# Fitting a Helical Minibinder to a DUF4399 Domain

How can a helical binder grip a patch of loops and strands where an aromatic ring, exposed backbone and charges of both signs lie close together? That is the chemical problem at this site on a DUF4399 domain-containing protein from Burkholderiales. Nonpolar groups need covering, while polar groups need partners to make up for the water they lose.

Target: MKMKSLILGALLAFTTHFAFAQSVDFVEPKEGATVSSPFKVIFAVKGMTVAPAGDMAQNTGHHHLLINAASIPEGNVIPFDETHIHFGKGQTETEVALPPGKYKLTLQFANGAHQSYGSKLSKSIEITVK

Starting binder, 65 residues: MTEEEAREKFTEEQFEGLKKMKEFYGEDFFEILLSGPTEEEIRKKYKRAFPKEDLEEIVEFVKLL

Folding the sequences together gives this model.
Amino acid sequence: MKMKSLILGALLAFTTHFAFAQSVDFVEPKEGATVSSPFKVIFAVKGMTVAPAGDMAQNTGHHHLLINAASIPEGNVIPFDETHIHFGKGQTETEVALPPGKYKLTLQFANGAHQSYGSKLSKSIEITVK
Amino acid sequence: MTEEEAREKFTEEQFEGLKKMKEFYGEDFFEILLSGPTEEEIRKKYKRAFPKEDLEEIVEFVKLL
């Protein structure tokens, strides 16, 4: 085995590691939580900068909270309706009021034009509201 | 509606507000605002689409049109 082959392998592993650095997640609530209404929702993104809507800088965006709705395919504009909550000022937390029941909550990160970053910057959890 | 058409239809204050709304909320929602919705229509359709403070800002802007 030649020295050059080991160096190339290490570089490939290094570049692959950086490809997994971006994520979005719920800080609160957690997967499977039972909550009372109203409840706090806290979001965080890694590998991206939170910026207000209208800011098209590379690797920036803002959060959207989807209620019983699927993540938005990459490049598609997030709808403006009752199941897609837009946090266009760069908010990272909110209070949500929902009737008792089971809900799928989805975080979707999108750029300043509200174009989704797709599933790589999306996270879904199931919760129960008592 | 074109920018020139908007300048002719709206006051300077209204027009500047429309430009900010387009920049902030994008083309699709801007077109909704241009359709002339009432405060009641905005609240009924979009009350959950925005945080409460953001919704109130939109409603206050709609009142100026």

Every structure and outcome here is a computed prediction, untested by experiment. Each variant is built on and compared with the working design, the best so far, and its replacements are dropped unless they improve on it.

## 1. F50Y and E57R

Problem: Does the F50Y/E57R variant enhance binding to the target?

Solution: No, predicted binding falls sharply. Binder F50, in a loop, rests against target F80 and H86, while E57 in helix 5 forms a salt bridge with target K89. The variant has no reliable placement. Putting arginine opposite lysine may create repulsion, though the hydroxyl added at 50 could also contribute.

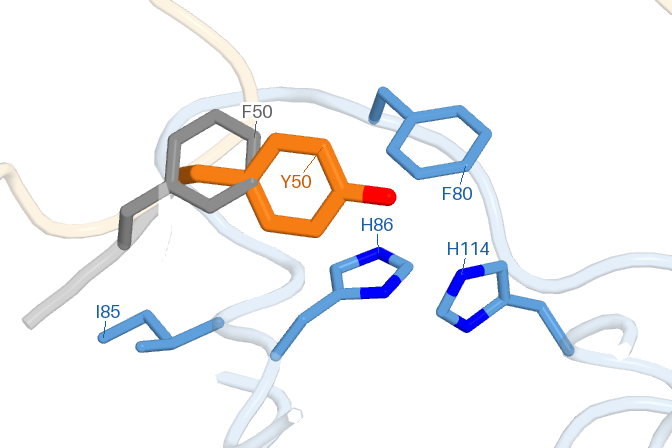
F50Y near target F80, I85, H86 and H114, with the old side chain gray, the new one orange and target residues blue. Here and below, any dashes link polar atoms that lie close in one sampled model; a bond that most other predictions lack is treated as absent in the text.

## 2. R48L

Problem: Is R48L an improvement or a regression?

Solution: A predicted regression. R48, in binder helix 4, lies against target E82 and I85 and hydrogen-bonds to the E82 backbone. With leucine, the docking becomes uncertain, perhaps because a hydrocarbon side chain cannot supply that bond.

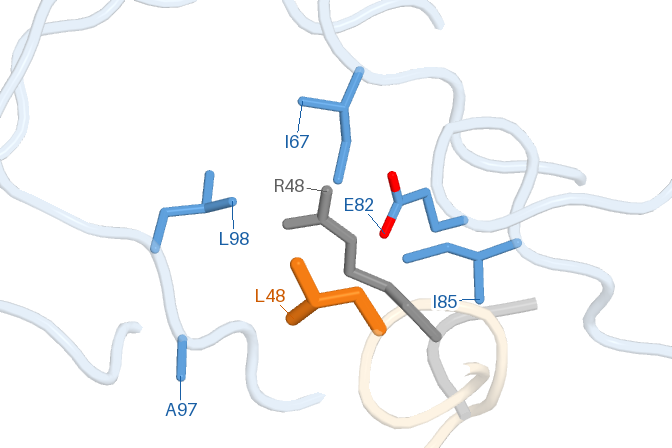
R48L beside target E82, I85 and L98.

## 3. F24Y and D28Q

Problem: True or false: F24Y with D28Q weakens the binder.

Solution: False; it is predicted to bind much more strongly. In helix 3, D28 only grazes target V77, whereas Q28 lies against target F80 and hydrogen-bonds to its backbone. Glutamine's extra length and donor amide plausibly suit this loop. In helix 2, Y24 keeps F24's contact with target K89 but gives up A53, G88 and a backbone hydrogen bond to H114.

Binder E23 now makes a backbone bond to target H114, and I32 reaches target F80, while some contacts with the target's I85 and H86 disappear. Neither replacement can take sole credit, and both enter the working design.

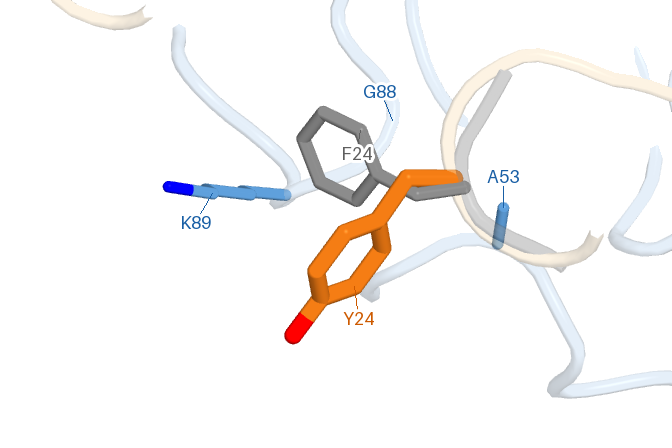
F24Y near target A53, G88 and K89, with the old binder laid onto the new pose.

## 4. E23S and Y25T

Problem: Is E23S with Y25T favourable or unfavourable for binding?

Solution: Strongly unfavourable, by prediction. In helix 2, E23 covers target A53 and G54, and Y25 meets target F80. The smaller S23 and T25 make only backbone hydrogen bonds, to G54 and H114 respectively. Binder Q28 also loses its bond to F80, suggesting that the new bonds do not make up for the lost contacts.

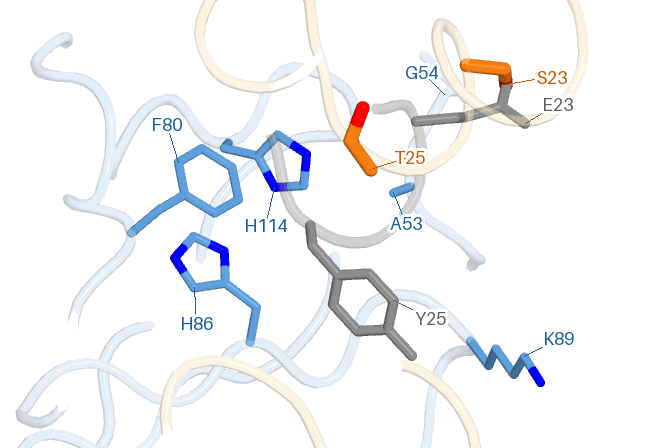
E23S and Y25T near target A53, G54, F80 and H114.

## 5. R48Y

Problem: Might R48Y be expected to bind more poorly?

Solution: Yes, poorer binding is expected. In the working design, R48 forms a salt bridge with target E82. Neutral tyrosine cannot replace it and merely brushes target E82, I85 and A97. Binder Y25 also loses touch with target F80.

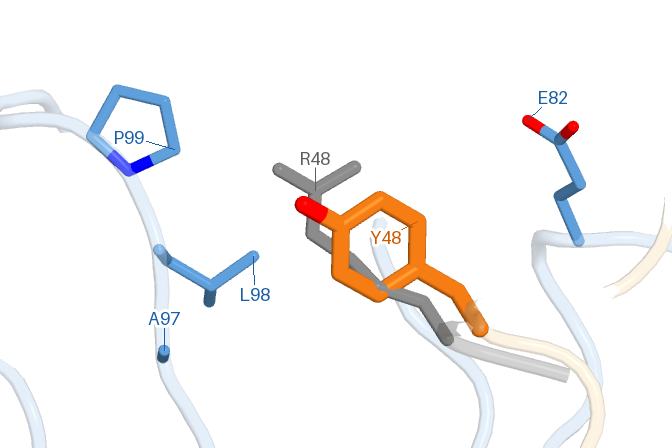
R48Y beside target E82, A97 and L98.

## 6. I32L and K52E

Problem: Is I32L with K52E harmful or helpful?

Solution: Very harmful, the prediction suggests. I32 in helix 3 touches target F80, and K52 in helix 5 lies along target E95. Neither new residue keeps a lasting contact, and binder Q28 leaves F80 too. Glutamate may be repelled by E95, while leucine's different branching may fit the ring less well.

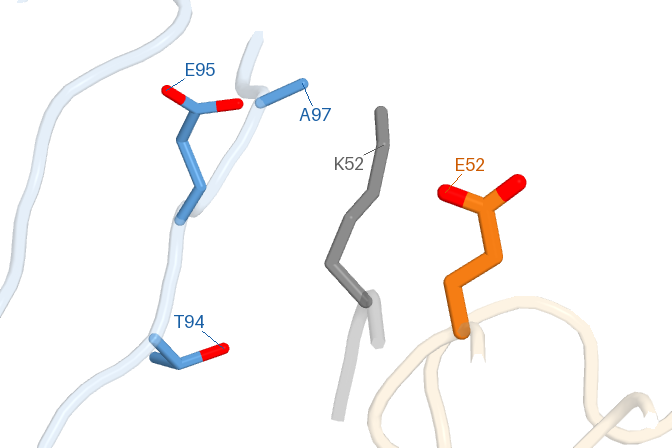
K52E near target T94, E95 and A97.

## 7. Q28Y

Problem: Does Q28Y enhance binding?

Solution: No, it greatly reduces predicted binding. Q28 both touches target F80 and bonds to its backbone, but with tyrosine no dependable complex emerges. A bulky, rigid ring probably cannot put a donor where the flexible glutamine does.

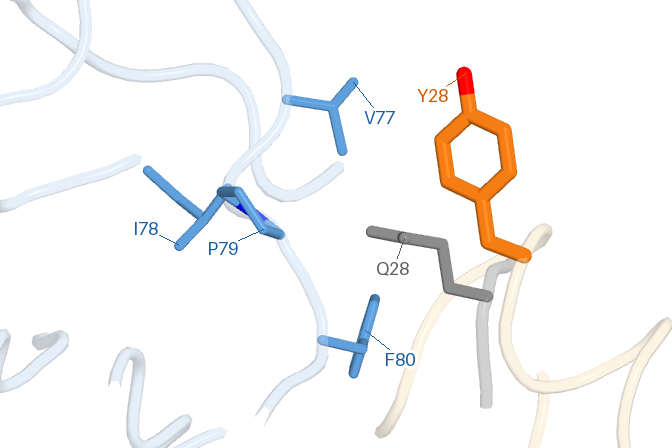
Q28Y beside target V77, I78, P79 and F80.

## 8. E23L and F50L

Problem: Is E23L with F50L an improvement or a regression?

Solution: A large predicted regression. L23 preserves glutamate's contacts with target A53, G54 and H114, and L50 still touches target F80. The losses come elsewhere, as binder Q28 and I32 both leave F80. A smaller residue at 50 may loosen the cluster around that ring, but the local contacts do not settle the cause.

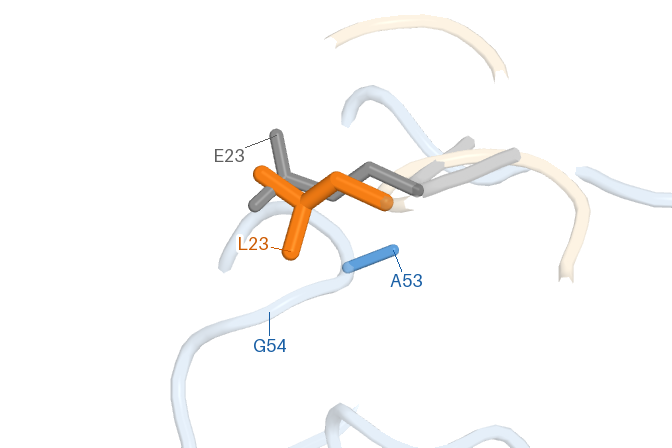
E23L beside target A53 and G54.

## 9. Q28L and P51V

Problem: True or false: Q28L with P51V weakens the binder.

Solution: True; predicted binding becomes far weaker. L28 cannot make glutamine's side-chain hydrogen bond and scarcely reaches target F80. Binder loop residue P51 sits against target I85, H86 and F87, whereas V51 meets F87 and T94. Losing the donor or losing proline's rigidity could each unsettle the fit.

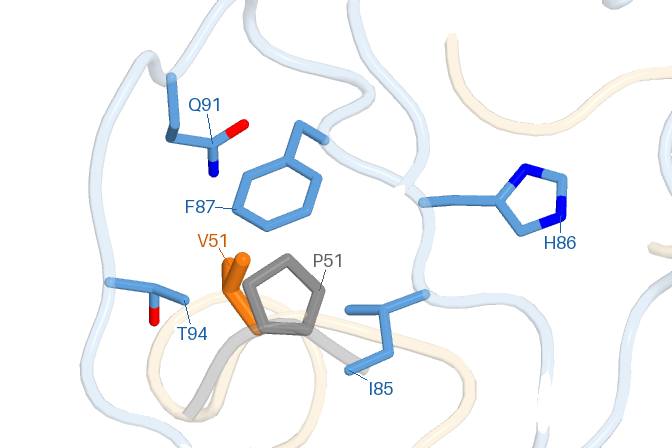
P51V near target I85, H86, F87 and T94.

## 10. F29M

Problem: Is F29M favourable or unfavourable for binding?

Solution: Markedly unfavourable in the model. F29 in helix 3 presses against target F80, which methionine hardly touches. Binder Y25 loses its F80 contact and Q28 its hydrogen bond, so the flat ring at 29 may help organise its neighbours in a way a flexible chain cannot.

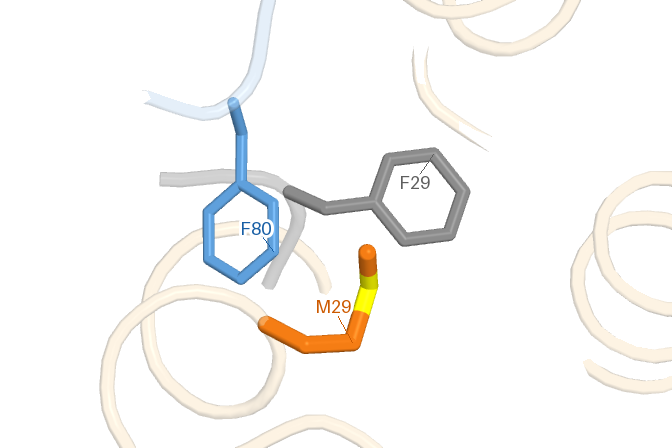
F29M beside target F80.

## 11. R48K

Problem: Might R48K be expected to bind more poorly?

Solution: Yes, much poorer binding is expected. Lysine keeps the charge that pairs R48 with target E82, yet the binder finds no convincing position. With leucine and tyrosine also falling short, arginine's reach and broad hydrogen-bonding group seem to matter beyond charge alone.

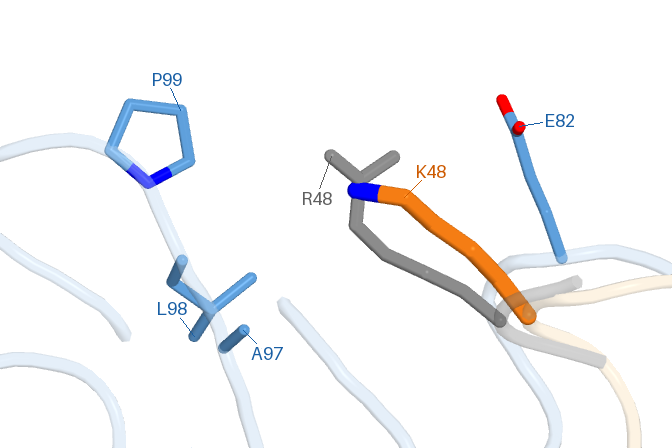
R48K beside target E82, A97 and L98.

## 12. Y46F and E53Y

Problem: Is Y46F with E53Y harmful or helpful?

Solution: Apparently very harmful to predicted binding. Y46 in helix 4 contacts target F80, and binder E53 in helix 5 hydrogen-bonds to target T94. The variant removes a hydroxyl from one and swaps the other's carboxylate for a ring. Its placement is too uncertain to show which change matters.

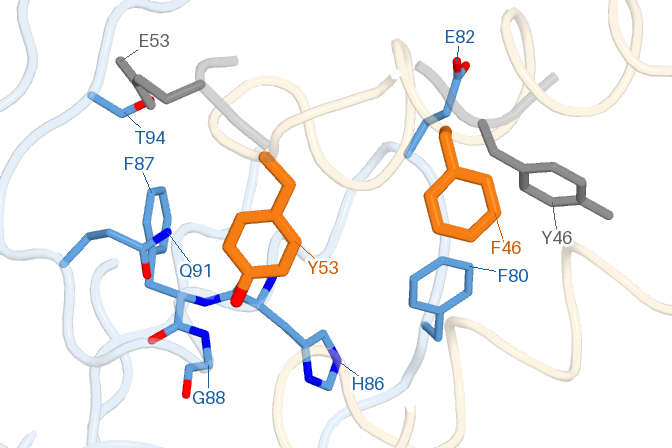
Y46F and E53Y near target F80, F87 and T94, with the variant laid onto the earlier design's pose.

## 13. Y24K and K47R

Problem: Does Y24K with K47R enhance binding?

Solution: No, modelled binding drops steeply. Y24 rests on target K89, while K47 in helix 4 only skims target E82. The variant's binding mode is unresolved. A lysine facing K89 could be repelled, although the milder change at 47 cannot be excluded.

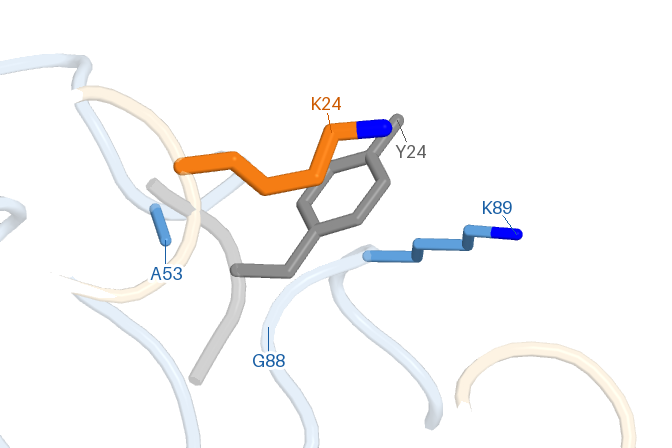
Y24K near target A53, G88 and K89.

## 14. Y46N

Problem: Is Y46N an improvement or a regression?

Solution: A severe predicted regression. Y46 is among the binder rings around target F80, and with asparagine no clear arrangement is found. A short polar amide presumably leaves a gap, though a ring alone may not suffice, since the variant containing Y46F also fares badly.

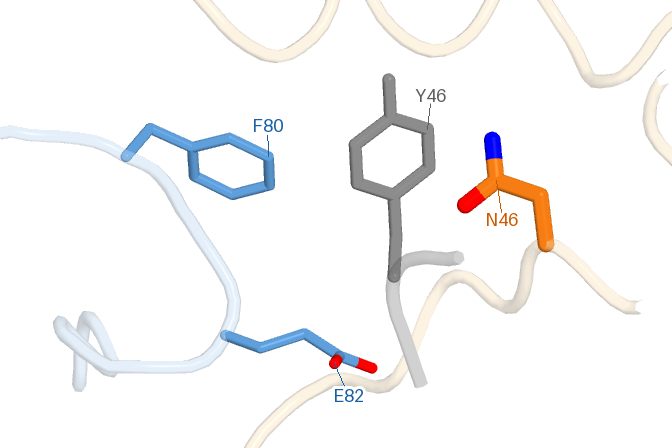
Y46N near target F80 and E82, with the variant laid onto the earlier design's pose.

## 15. F29M and K45E

Problem: True or false: F29M with K45E weakens the binder.

Solution: True; it is predicted to be much weaker. Binder F29's ring against target F80 is removed again, and K45 in helix 4, at the fringe of target E82, turns negative. No trustworthy pose results. F29M alone is already costly, so any added repulsion from E82 remains conjecture.

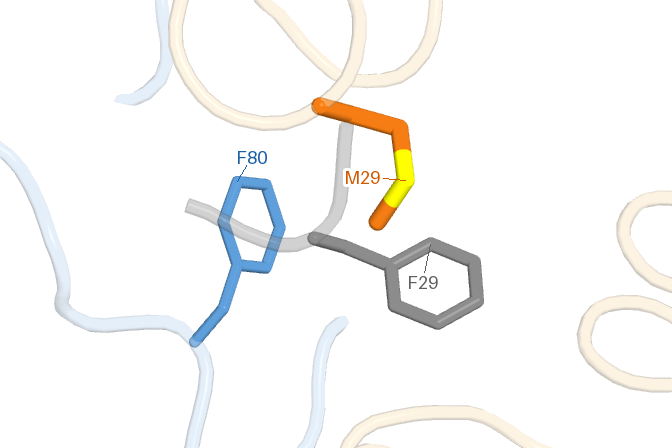
F29M beside target F80.

## 16. E23R

Problem: Is E23R favourable or unfavourable for binding?

Solution: Favourable, by prediction. R23 keeps glutamate's contacts with target A53 and G54 and its backbone hydrogen bond to H114. Farther away, binder R48 gains contact with target L98. Arginine's length or charge may help, but no new salt bridge appears at 23, and the contacts leave the gain largely unexplained. E23R joins the working design.

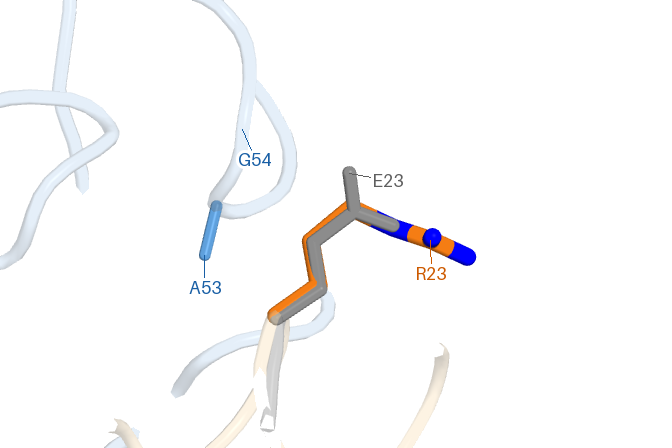
E23R beside target A53 and G54.

## 17. Y24L and D54F

Problem: Might Y24L with D54F be expected to bind more poorly?

Solution: Yes, far poorer binding is expected. Y24 now lies against target G88 and K89. Binder D54, in helix 5, forms a salt bridge with K89 and a hydrogen bond with target Q91. Phenylalanine can make neither, and leucine removes the ring at 24, either of which may explain why the binder cannot be placed with confidence.

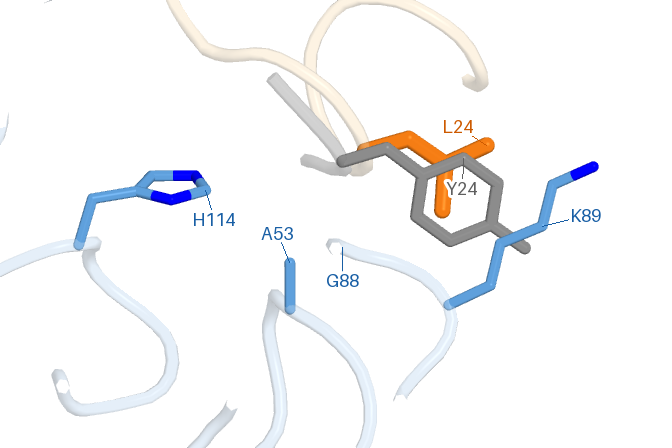
Y24L near target A53, G88, K89 and H114.

## 18. R23D

Problem: Is R23D harmful or helpful?

Solution: Harmful, the model suggests. D23 retains the backbone bond to target H114 but loses R23's contact with target A53 and G54, and binder R48 parts from target L98. Aspartate, like serine earlier, seems too short to cover this loop, and its charge may also play a part.

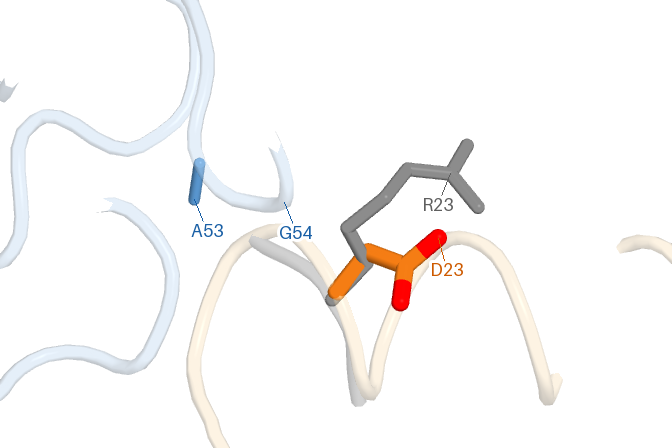
R23D beside target A53 and G54.

## What this target wants

The best design is variant 16, carrying E23R, F24Y and D28Q. Its interface is modelled with confidence, and it is predicted to bind far better than the starting binder.

Final sequence: MTEEEAREKFTEEQFEGLKKMKRYYGEQFFEILLSGPTEEEIRKKYKRAFPKEDLEEIVEFVKLL

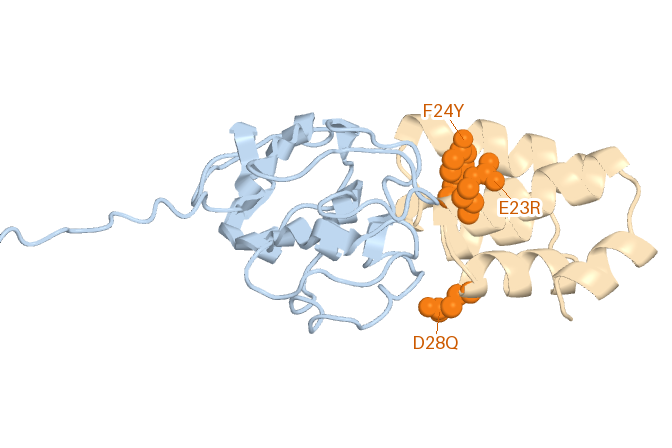
The final complex, with the target pale blue, the binder pale orange and side chains that differ from the start as orange spheres.

The predictions favour surrounding target F80 with binder Y25, F29, I32, Y46 and F50, while Q28 supplies a flexible donor to its backbone. Single replacements support rings at 29 and 46 and glutamine at 28.

Around that centre, they favour arginine at 48 for target E82, and a long side chain at 23, arginine being the best tried, over target A53 and G54. Paired replacements give less direct support for a ring at 24 beside target K89, acidic D54 and E57 facing that same lysine, P51 against target I85 to F87, and K52 opposite target E95.

The changes to avoid, on these predictions, are shrinking the rings around target F80, shortening residue 23, placing like charges face to face, and assuming that lysine can stand in for arginine at 48.